Client: Which surface of the MORN repeat protein does this 68-residue minibinder cover? These are the sequences I have.
Target, MORN repeat protein from Pseudomonadota: MKQNGIITNSETTTYYKNGKIHREDGPAIEWINGNKHWLLSDRLHRTDGPAIDLVETELGTVKKWSINGKYHREDGPAVEFGNGYKEWWIDGEQITEEEFNQIQESKQA
Binder, starting design: MRLIERIFTPAELDYPEEAYEEGEPLSASTRSRLILMQGQLPGPALDIPEMLRRVVELYREARRRRAR

Here is the predicted structure of the unmutated complex.
Amino acid sequence: MKQNGIITNSETTTYYKNGKIHREDGPAIEWINGNKHWLLSDRLHRTDGPAIDLVETELGTVKKWSINGKYHREDGPAVEFGNGYKEWWIDGEQITEEEFNQIQESKQA
Amino acid sequence: MRLIERIFTPAELDYPEEAYEEGEPLSASTRSRLILMQGQLPGPALDIPEMLRRVVELYREARRRRAR
Repeated sequence: MKQNGIITNSETTTYYKNGKIHREDGPAIEWINGNKHWLLSDRLHRTDGPAIDLVETELGTVKKWSINGKYHREDGPAVEFGNGYKEWWIDGEQITEEEFNQIQESKQA
Repeated sequence: MRLIERIFTPAELDYPEEAYEEGEPLSASTRSRLILMQGQLPGPALDIPEMLRRVVELYREARRRRAR
């Protein structure tokens, strides 16, 4: 039987539609410790912030931006750790900071 | 391996090959934990089947090393 609705256990509240993790109006996985994940149909997806938002790891916070299951962010680094480490990703392909800046400069020229 | 052991239960680690054989995870908590692991690994985003395959391979390799 396909999972639908909301499943809560001692660690998480998770939203399901047709057997897939899915929520359109908020995080689809809410962890008791404050970690949050945004997904549509089992794919990490969020347009107004990071789709992965981890509040406490050995590297501090972890934030990753994703569209339709691919890391992506056009206005900054798509991966940010609380220790200051950053990665730049466009449509699932990692690029260097210099490449990202060149793309932004070409939009301004 | 330490990340895997922090996220998965001993039972999940003992039977990883069966967790996803027909596209069906063993439990909802296993699915959520695969997503949590995604956020803590380097590299491109992996979907749930790819994450599970990665976990099974890492666990299986660790077991082979211990058996030697």

Consultant: It covers a broad face built from neighbouring strands and the loops beside them. Greasy and aromatic target residues, such as Ile29, Trp31, Leu54 and Trp89, share that face with charged ones, such as Glu11, Asp42 and Lys64. Most of the binder's contacts come from helix 3, and the loop after it adds more. Structures and outcomes alike are computer predictions drawn from modelled interfaces; nobody has measured them.

Client: The first trial is E24R/Q38H/L41V/I48G, touching two loops, helix 3 and helix 4. Might this variant be expected to bind the target more poorly?

Consultant: Yes, far more poorly, so the working design stays as it was. In that design, the binder's Gln38 hydrogen-bonds to the target's Tyr71, Leu41 makes a backbone hydrogen bond to Lys64, and Ile48 rests against Asp42. Glu24 has no steady contact. The variant has no reliable modelled placement, so its new contacts can't be read. Gly48 has no side chain to replace Ile's, which may contribute, but four substitutions came together.

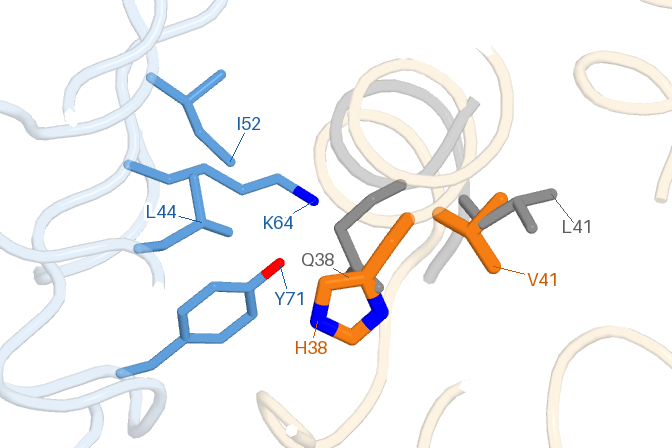
Q38H and L41V, with the old side chains in gray, the new ones in orange and target residues including Tyr71 and Lys64 in blue. Throughout, dashed lines are the polar contacts of just the one model drawn; the text follows the consensus of the predictions, so the two can differ.

Client: Next is S29G/R31E/L41F/P44V, two positions in helix 3 and two in the following loop. Does it bind less well than the working design?

Consultant: Yes, much less well by prediction, and none of it is kept. Arg31 packs against the target's Tyr16 and forms a salt bridge with Asp42. Pro44 lies on Trp89, Ser29 only grazes Asn9, and Leu41 offers its backbone to Lys64. Glu31 would face Asp42 with a like charge, a possible cost. Still, the group can't show whether that matters alone, and the model doesn't settle on a pose.

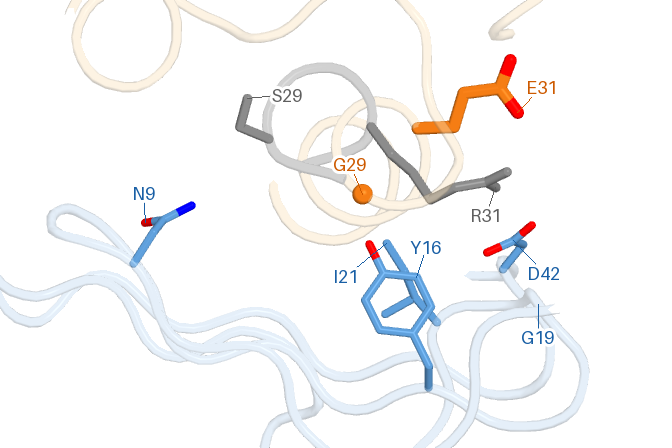
R31E and S29G laid onto the earlier design's pose, near the target's Asp42, Tyr16 and Asn9.

Client: What's the binding verdict on R6K/E24D/R33H/L41N? That covers helix 1, a loop, helix 3 and the loop after it.

Consultant: Unfavourable: binding is predicted to be weaker, and the working design is unchanged. The contact most at stake is the salt bridge from the binder's Arg33 to the target's Glu11. His carries a full positive charge less readily than Arg, so that pairing may weaken. Arg6 has only a slight contact with Glu58, and Lys6 keeps the charge. With no dependable pose for the variant, the blame can't be divided.

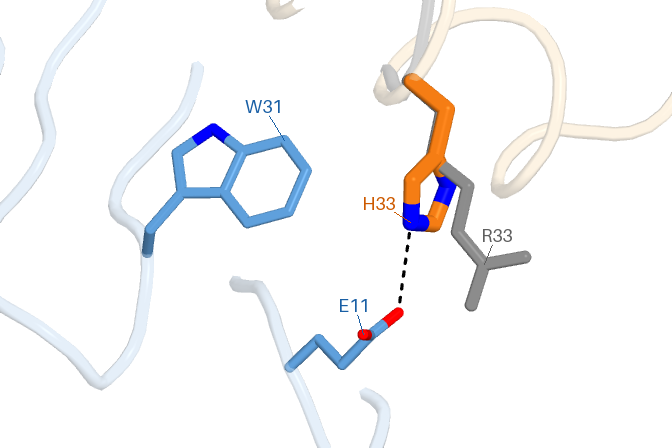
R33H, with the target's Glu11 and Trp31.

Client: Explain what L36F/G39F does to binding. Both positions are in helix 3.

Consultant: It is predicted to impair binding severely, so both residues revert. Leu36 packs against the target's Trp31 and Leu54, while Gly39 makes a backbone hydrogen bond to Lys64. Phe36 is still greasy, so polarity is no objection there. Phe39 puts a large ring where there was no side chain, and crowding is a plausible cause. The variant's own contacts remain unresolved.

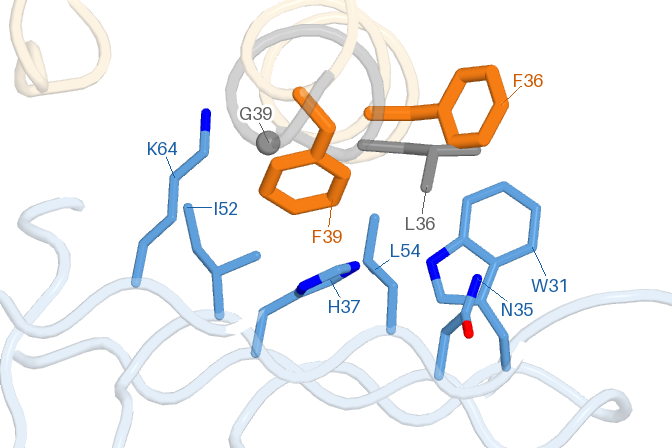
G39F and L36F, with target residues including Trp31, Leu54 and Lys64.

Client: What verdict would you give P10A/I35A/G39A/Y59W? Positions 35 and 39 are in helix 3, 10 in helix 2 and 59 in helix 4.

Consultant: Unfavourable; predicted binding goes down, and nothing carries forward. Ile35 packs against the target's Ile29, His37 and Leu39, and Ala35 offers much less greasy surface, a likely part of the loss. Gly39 again supplies its backbone to Lys64. Pro10 and Tyr59 have no steady target contact. No trustworthy pose emerges, and the trial doesn't separate the four.

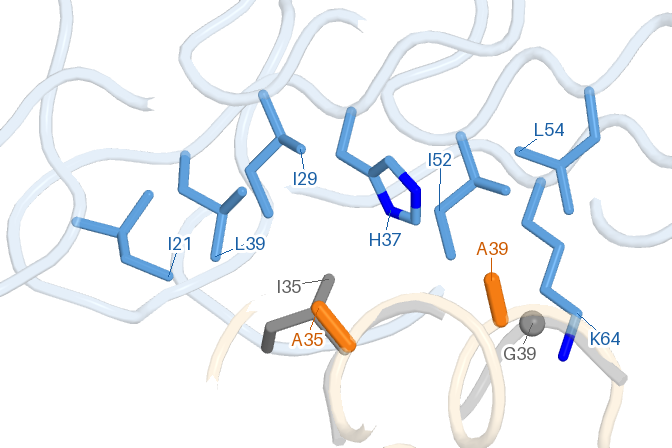
G39A and I35A, with target residues including Ile29, His37, Leu39 and Lys64.

Client: Now a single substitution in helix 1, R6H. Might it be expected to bind more poorly?

Consultant: No; binding should be similar, and the working design keeps Arg6. Arg6 makes only marginal contact with the target's Glu58, and His6 has no lasting contact at all. Little was resting on this side chain, which probably explains the flat result.

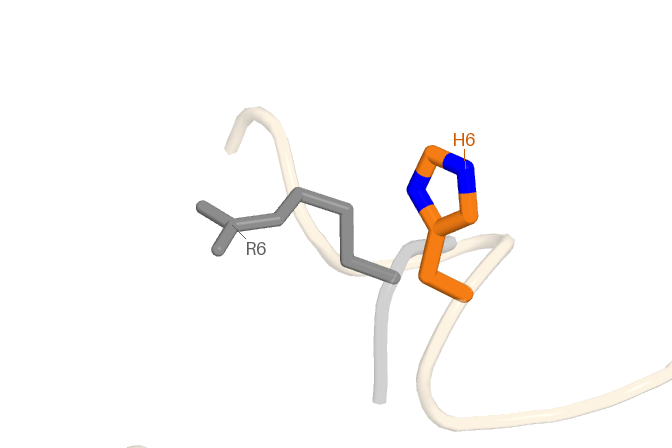
R6H, with the old binder laid onto the new pose and no target residue close enough to be drawn.

Client: Another single one, A28T in helix 3. Does it bind less well than the working design?

Consultant: No, it is predicted to bind better, so Thr28 joins the working design. Ala28 packs on the target's Ile7 and Tyr16. Thr28 still packs on Ile7, adds Thr14, and hydrogen-bonds to Tyr16. The binder's Ser32 gives up its hydrogen bond to Thr14 in exchange. Thr is slightly larger than Ala and carries a hydroxyl, which seems to suit this mixed patch.

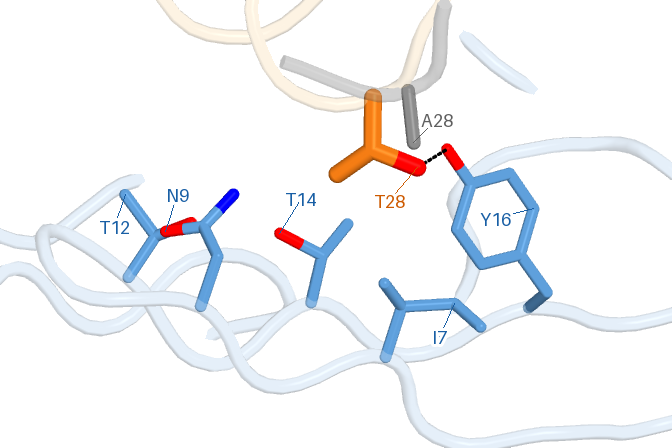
A28T, with the target's Ile7, Thr14 and Tyr16 among the residues drawn.

Client: With Thr28 in place, what's the binding verdict on R31E alone, in helix 3?

Consultant: Indifferent: no real change is predicted, and Arg31 stays. Arg31 now packs on the target's Ile21 and pairs with Asp42. Glu31 loses that salt bridge but keeps Ile21 and gains a hydrogen bond to Tyr16. The exchange looks roughly even, so the charge reversal by itself appears tolerable.

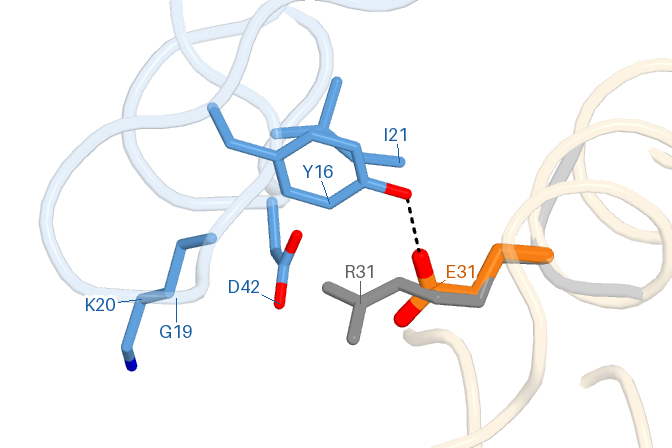
R31E, with the target's Tyr16, Ile21 and Asp42 among the residues drawn.

Client: Explain what R31Q/L36K/Q38D/L41E does to binding. The first three are in helix 3, the last in the loop after it.

Consultant: It is predicted to impair binding badly, and the working design stands. Leu36 sits on the target's Trp31 and Leu54, where Lys36 would bring a charge to a greasy patch, a likely penalty. Gln38 packs on Leu44, hydrogen-bonds to Tyr71 and uses its backbone to reach Lys64. Arg31 and Leu41 also lose their original side chains. The variant can't be placed with any certainty, so the shares stay unknown.

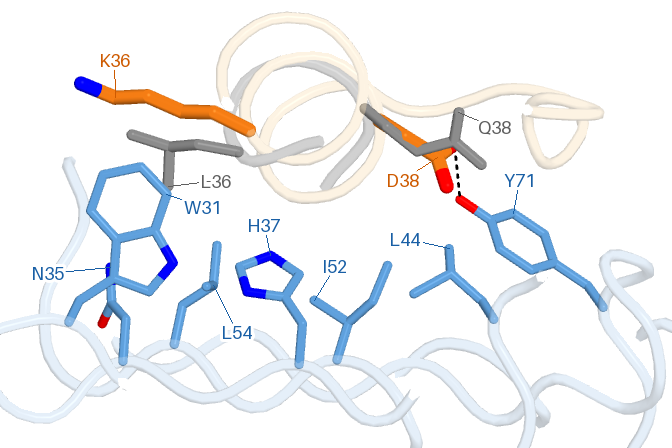
Q38D and L36K, with target residues including Trp31, Leu54, Leu44 and Tyr71.

Client: What verdict would you give G39V/I48V, one in helix 3 and one in helix 4?

Consultant: Unfavourable; predicted binding drops a long way, and both residues revert. Gly39 makes its backbone hydrogen bond to the target's Lys64, and Ile48 packs against Asp42. Val48 is only a little smaller than Ile, whereas Val39 adds a branched side chain where Gly has none. Crowding at 39 is therefore the likelier problem, though neither change was isolated and the pose is unclear.

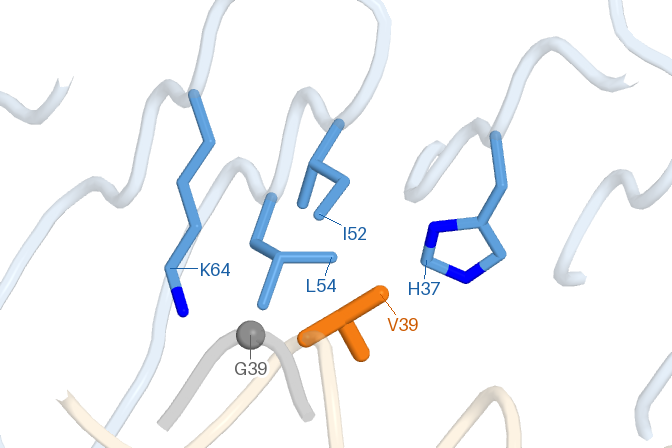
G39V, with the target's Lys64, Leu54, Ile52 and His37.

Client: Might I35L/G43L, in helix 3 and the following loop, be expected to bind more poorly?

Consultant: Yes, much poorer binding is expected, and the working design is untouched. Ile35 packs on the target's Ile29 and His37; Gly43 lightly touches Tyr71 and Trp89. Leu35 matches Ile in size and greasiness, so a difference in shape or the new bulk at 43 may be to blame. The model gives no firm pose with which to choose between them.

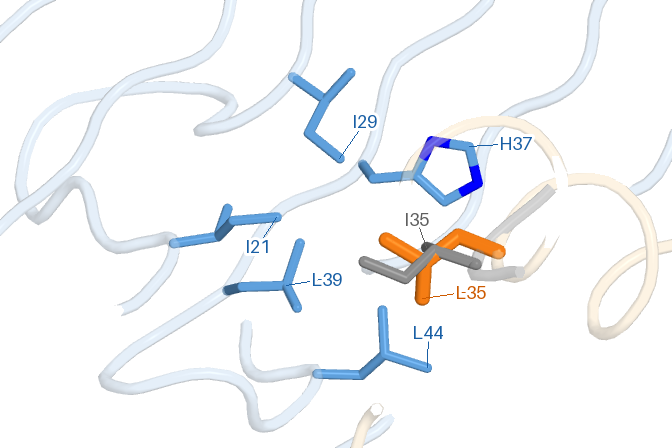
I35L, with target residues including Ile29, His37 and Leu39.

Client: Then G43S on its own, in that loop. Does it bind less well than the working design?

Consultant: Yes, less well by prediction, so Gly43 stays. Ser43 keeps a light touch on the target's Tyr71 but loses Trp89. Elsewhere, Ser32 no longer packs on Ile29, and Gln38 loses its backbone hydrogen bond to Lys64. Ile48 gains Leu44, and Pro49 gains Asp42 and Arg43, without making up the difference. Even a small side chain here seems to disturb the neighbours.

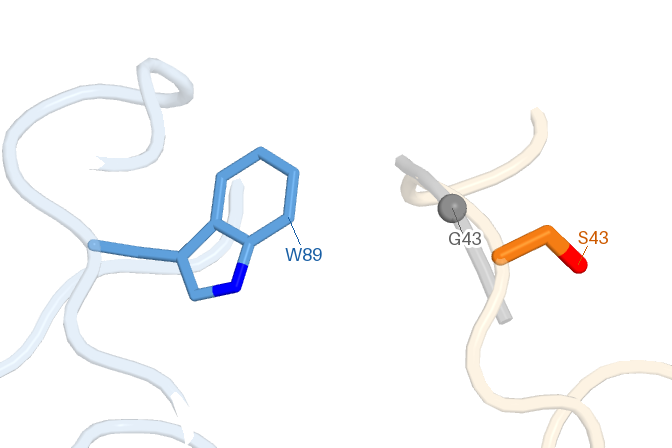
G43S, with the target's Trp89.

Client: What's the binding verdict on L36A, a single substitution in helix 3?

Consultant: Unfavourable: far weaker binding is predicted, and Leu36 is retained. Leu36 packs on the target's Trp31 and Leu54. Ala36 is greasy too, but much smaller, so lost bulk is the natural inference. The variant has no well-defined pose, yet this time a single change accounts for the whole drop.

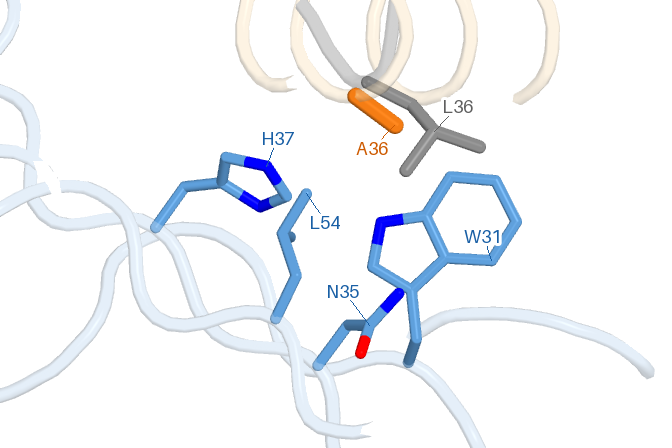
L36A, with the target's Trp31, Leu54, Asn35 and His37.

Client: Explain what T28A/I35A/Q38R/M51L does to binding. Three are in helix 3 and Met51 is in helix 4.

Consultant: It is predicted to impair binding greatly, and the working design keeps all four original residues. T28A gives up the hydroxyl that bonds to the target's Tyr16. Ala35 trims the side chain packed on Ile29 and His37, and Arg38 replaces the Gln that bonds to Tyr71. Met51 has no steady contact. Lost greasy bulk at 35 may contribute, but the changes are entangled and the pose is uncertain.

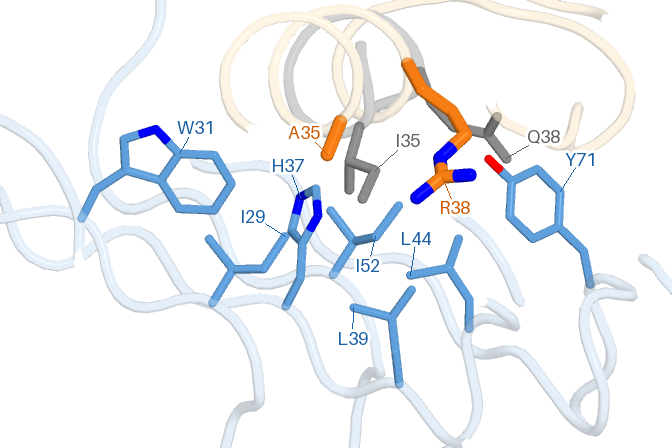
Q38R and I35A, with target residues including Ile29, His37, Leu44 and Tyr71.

Client: What verdict would you give S32A/Q40L/P42R/D47S, two in helix 3 and two in the loop beyond?

Consultant: Favourable; predicted binding goes up, and all four enter the working design. Ala32 keeps Ser32's packing on the target's Ile29 and Trp31. Leu40 holds Leu54 and adds Thr57. Pro42 had no steady contact, while Arg42 packs on and hydrogen-bonds to Tyr85 and pairs with Glu87. Position 47 has no steady contact either way. Gln38 gains a backbone hydrogen bond to Tyr71 as Gly39 loses its own to Lys64. Arg42's opposite charge to Glu87 may help, but the gain belongs to the group.

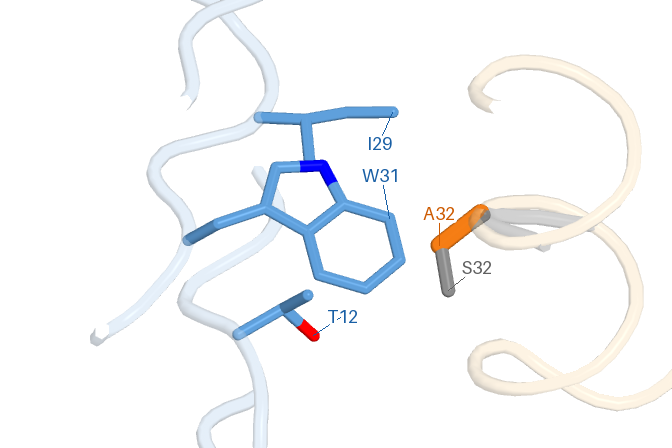
S32A, with the target's Ile29, Trp31 and Thr12.

Client: On that new basis, might L36Y in helix 3 be expected to bind more poorly?

Consultant: No; binding should be similar, and Leu36 stays. Tyr36 keeps the target's Trp31 and Leu54, adds Thr57 and hydrogen-bonds to Glu58. The binder's Leu3 gains Glu58 and Leu40 gains Leu59, but Arg42 loses its hydrogen bond to Tyr85. A large aromatic side chain evidently can fill this spot, though its extra contacts bring no predicted gain.

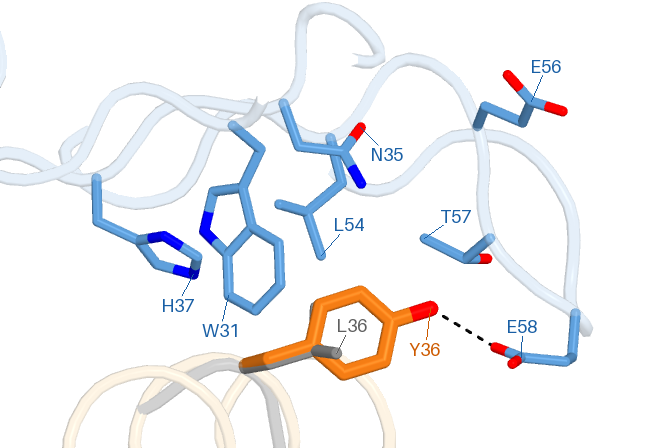
L36Y, with target residues including Trp31, Leu54, Thr57 and Glu58.

Client: Does P16L/R31E, in helix 2 and helix 3, bind less well than the working design?

Consultant: No, it is predicted to bind better, and both substitutions are adopted. Position 16 has no steady target contact before or after. Arg31 was hydrogen-bonding to the backbone of the target's Gly19 and packing on Ile21. Glu31 keeps Ile21, hydrogen-bonds to Tyr16 and forms a salt bridge with Lys2, an apt pairing of opposite charges. Leu26 and Gly39 gain backbone hydrogen bonds to Lys2 and Lys64, while Ile35 loses Leu39 and Gln38 its backbone bond to Tyr71. The contacts don't reveal what Leu16 contributes.

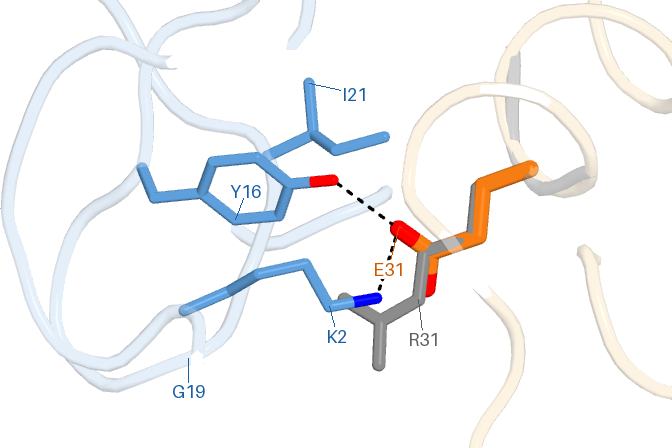
R31E, with the target's Lys2, Tyr16, Gly19 and Ile21.

Client: And I35V in helix 3, what's the binding verdict?

Consultant: Indifferent: no real change is predicted, so Ile35 remains. Val35 still packs on the target's Ile29 and His37 and also reaches Leu39, while Gln38 regains its backbone hydrogen bond to Tyr71. Val is slightly smaller but equally greasy and branched, which probably keeps the fit.

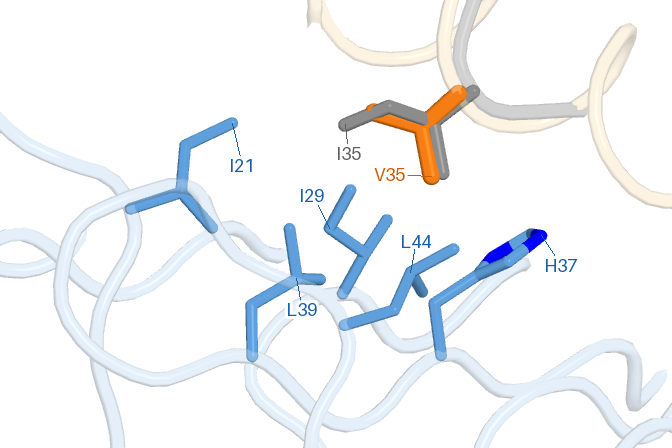
I35V, with target residues including Ile29, His37 and Leu39.

Client: Which design stands at the end?

Consultant: The one carrying P16L, A28T, R31E, S32A, Q40L, P42R and D47S, predicted to bind far better than the start.
Final design: MRLIERIFTPAELDYLEEAYEEGEPLSTSTEARLILMQGLLRGPALSIPEMLRRVVELYREARRRRAR

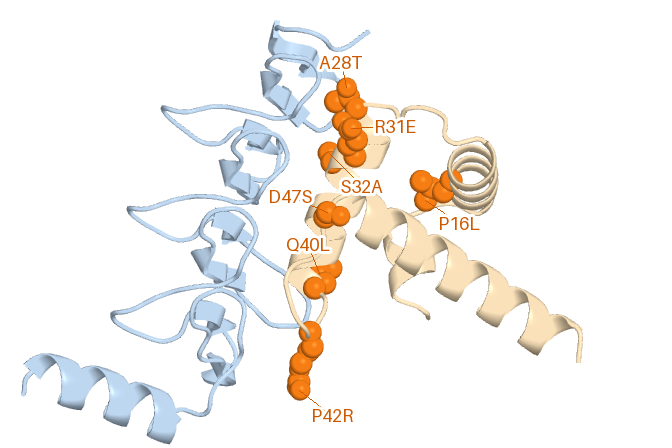
The whole final complex, with the target in pale blue, the binder in pale orange and the side chains that differ from the start as orange spheres.

Client: So what does this target want from a binder?

Consultant: The predictions favour a greasy core on helix 3. Position 36 needs bulk against Trp31 and Leu54: Leu or Tyr serves, while Ala alone is very costly. Position 35 suits Ile or Val against Ile29 and His37; Ala and Leu appeared only in groups that fared poorly.

Around that core, polar groups should meet their partners. Thr28 beats Ala beside Tyr16. At 31, Arg and Glu come out level when swapped alone, and Glu31 with Leu16 does better, with Lys2 in reach. Keeping Arg33 opposite Glu11 and Gln38 near Tyr71 looks prudent, though their replacements were never tested singly. Leu40 and Arg42 arrived in a favourable group, so their separate worth is open.

At the turn, keep Gly43, since even Ser weakens predicted binding. Gly39 is probably best left bare too: Ala, Val and Phe all came in losing groups. What to avoid is a charge or a cavity at 36, and added bulk at these glycines.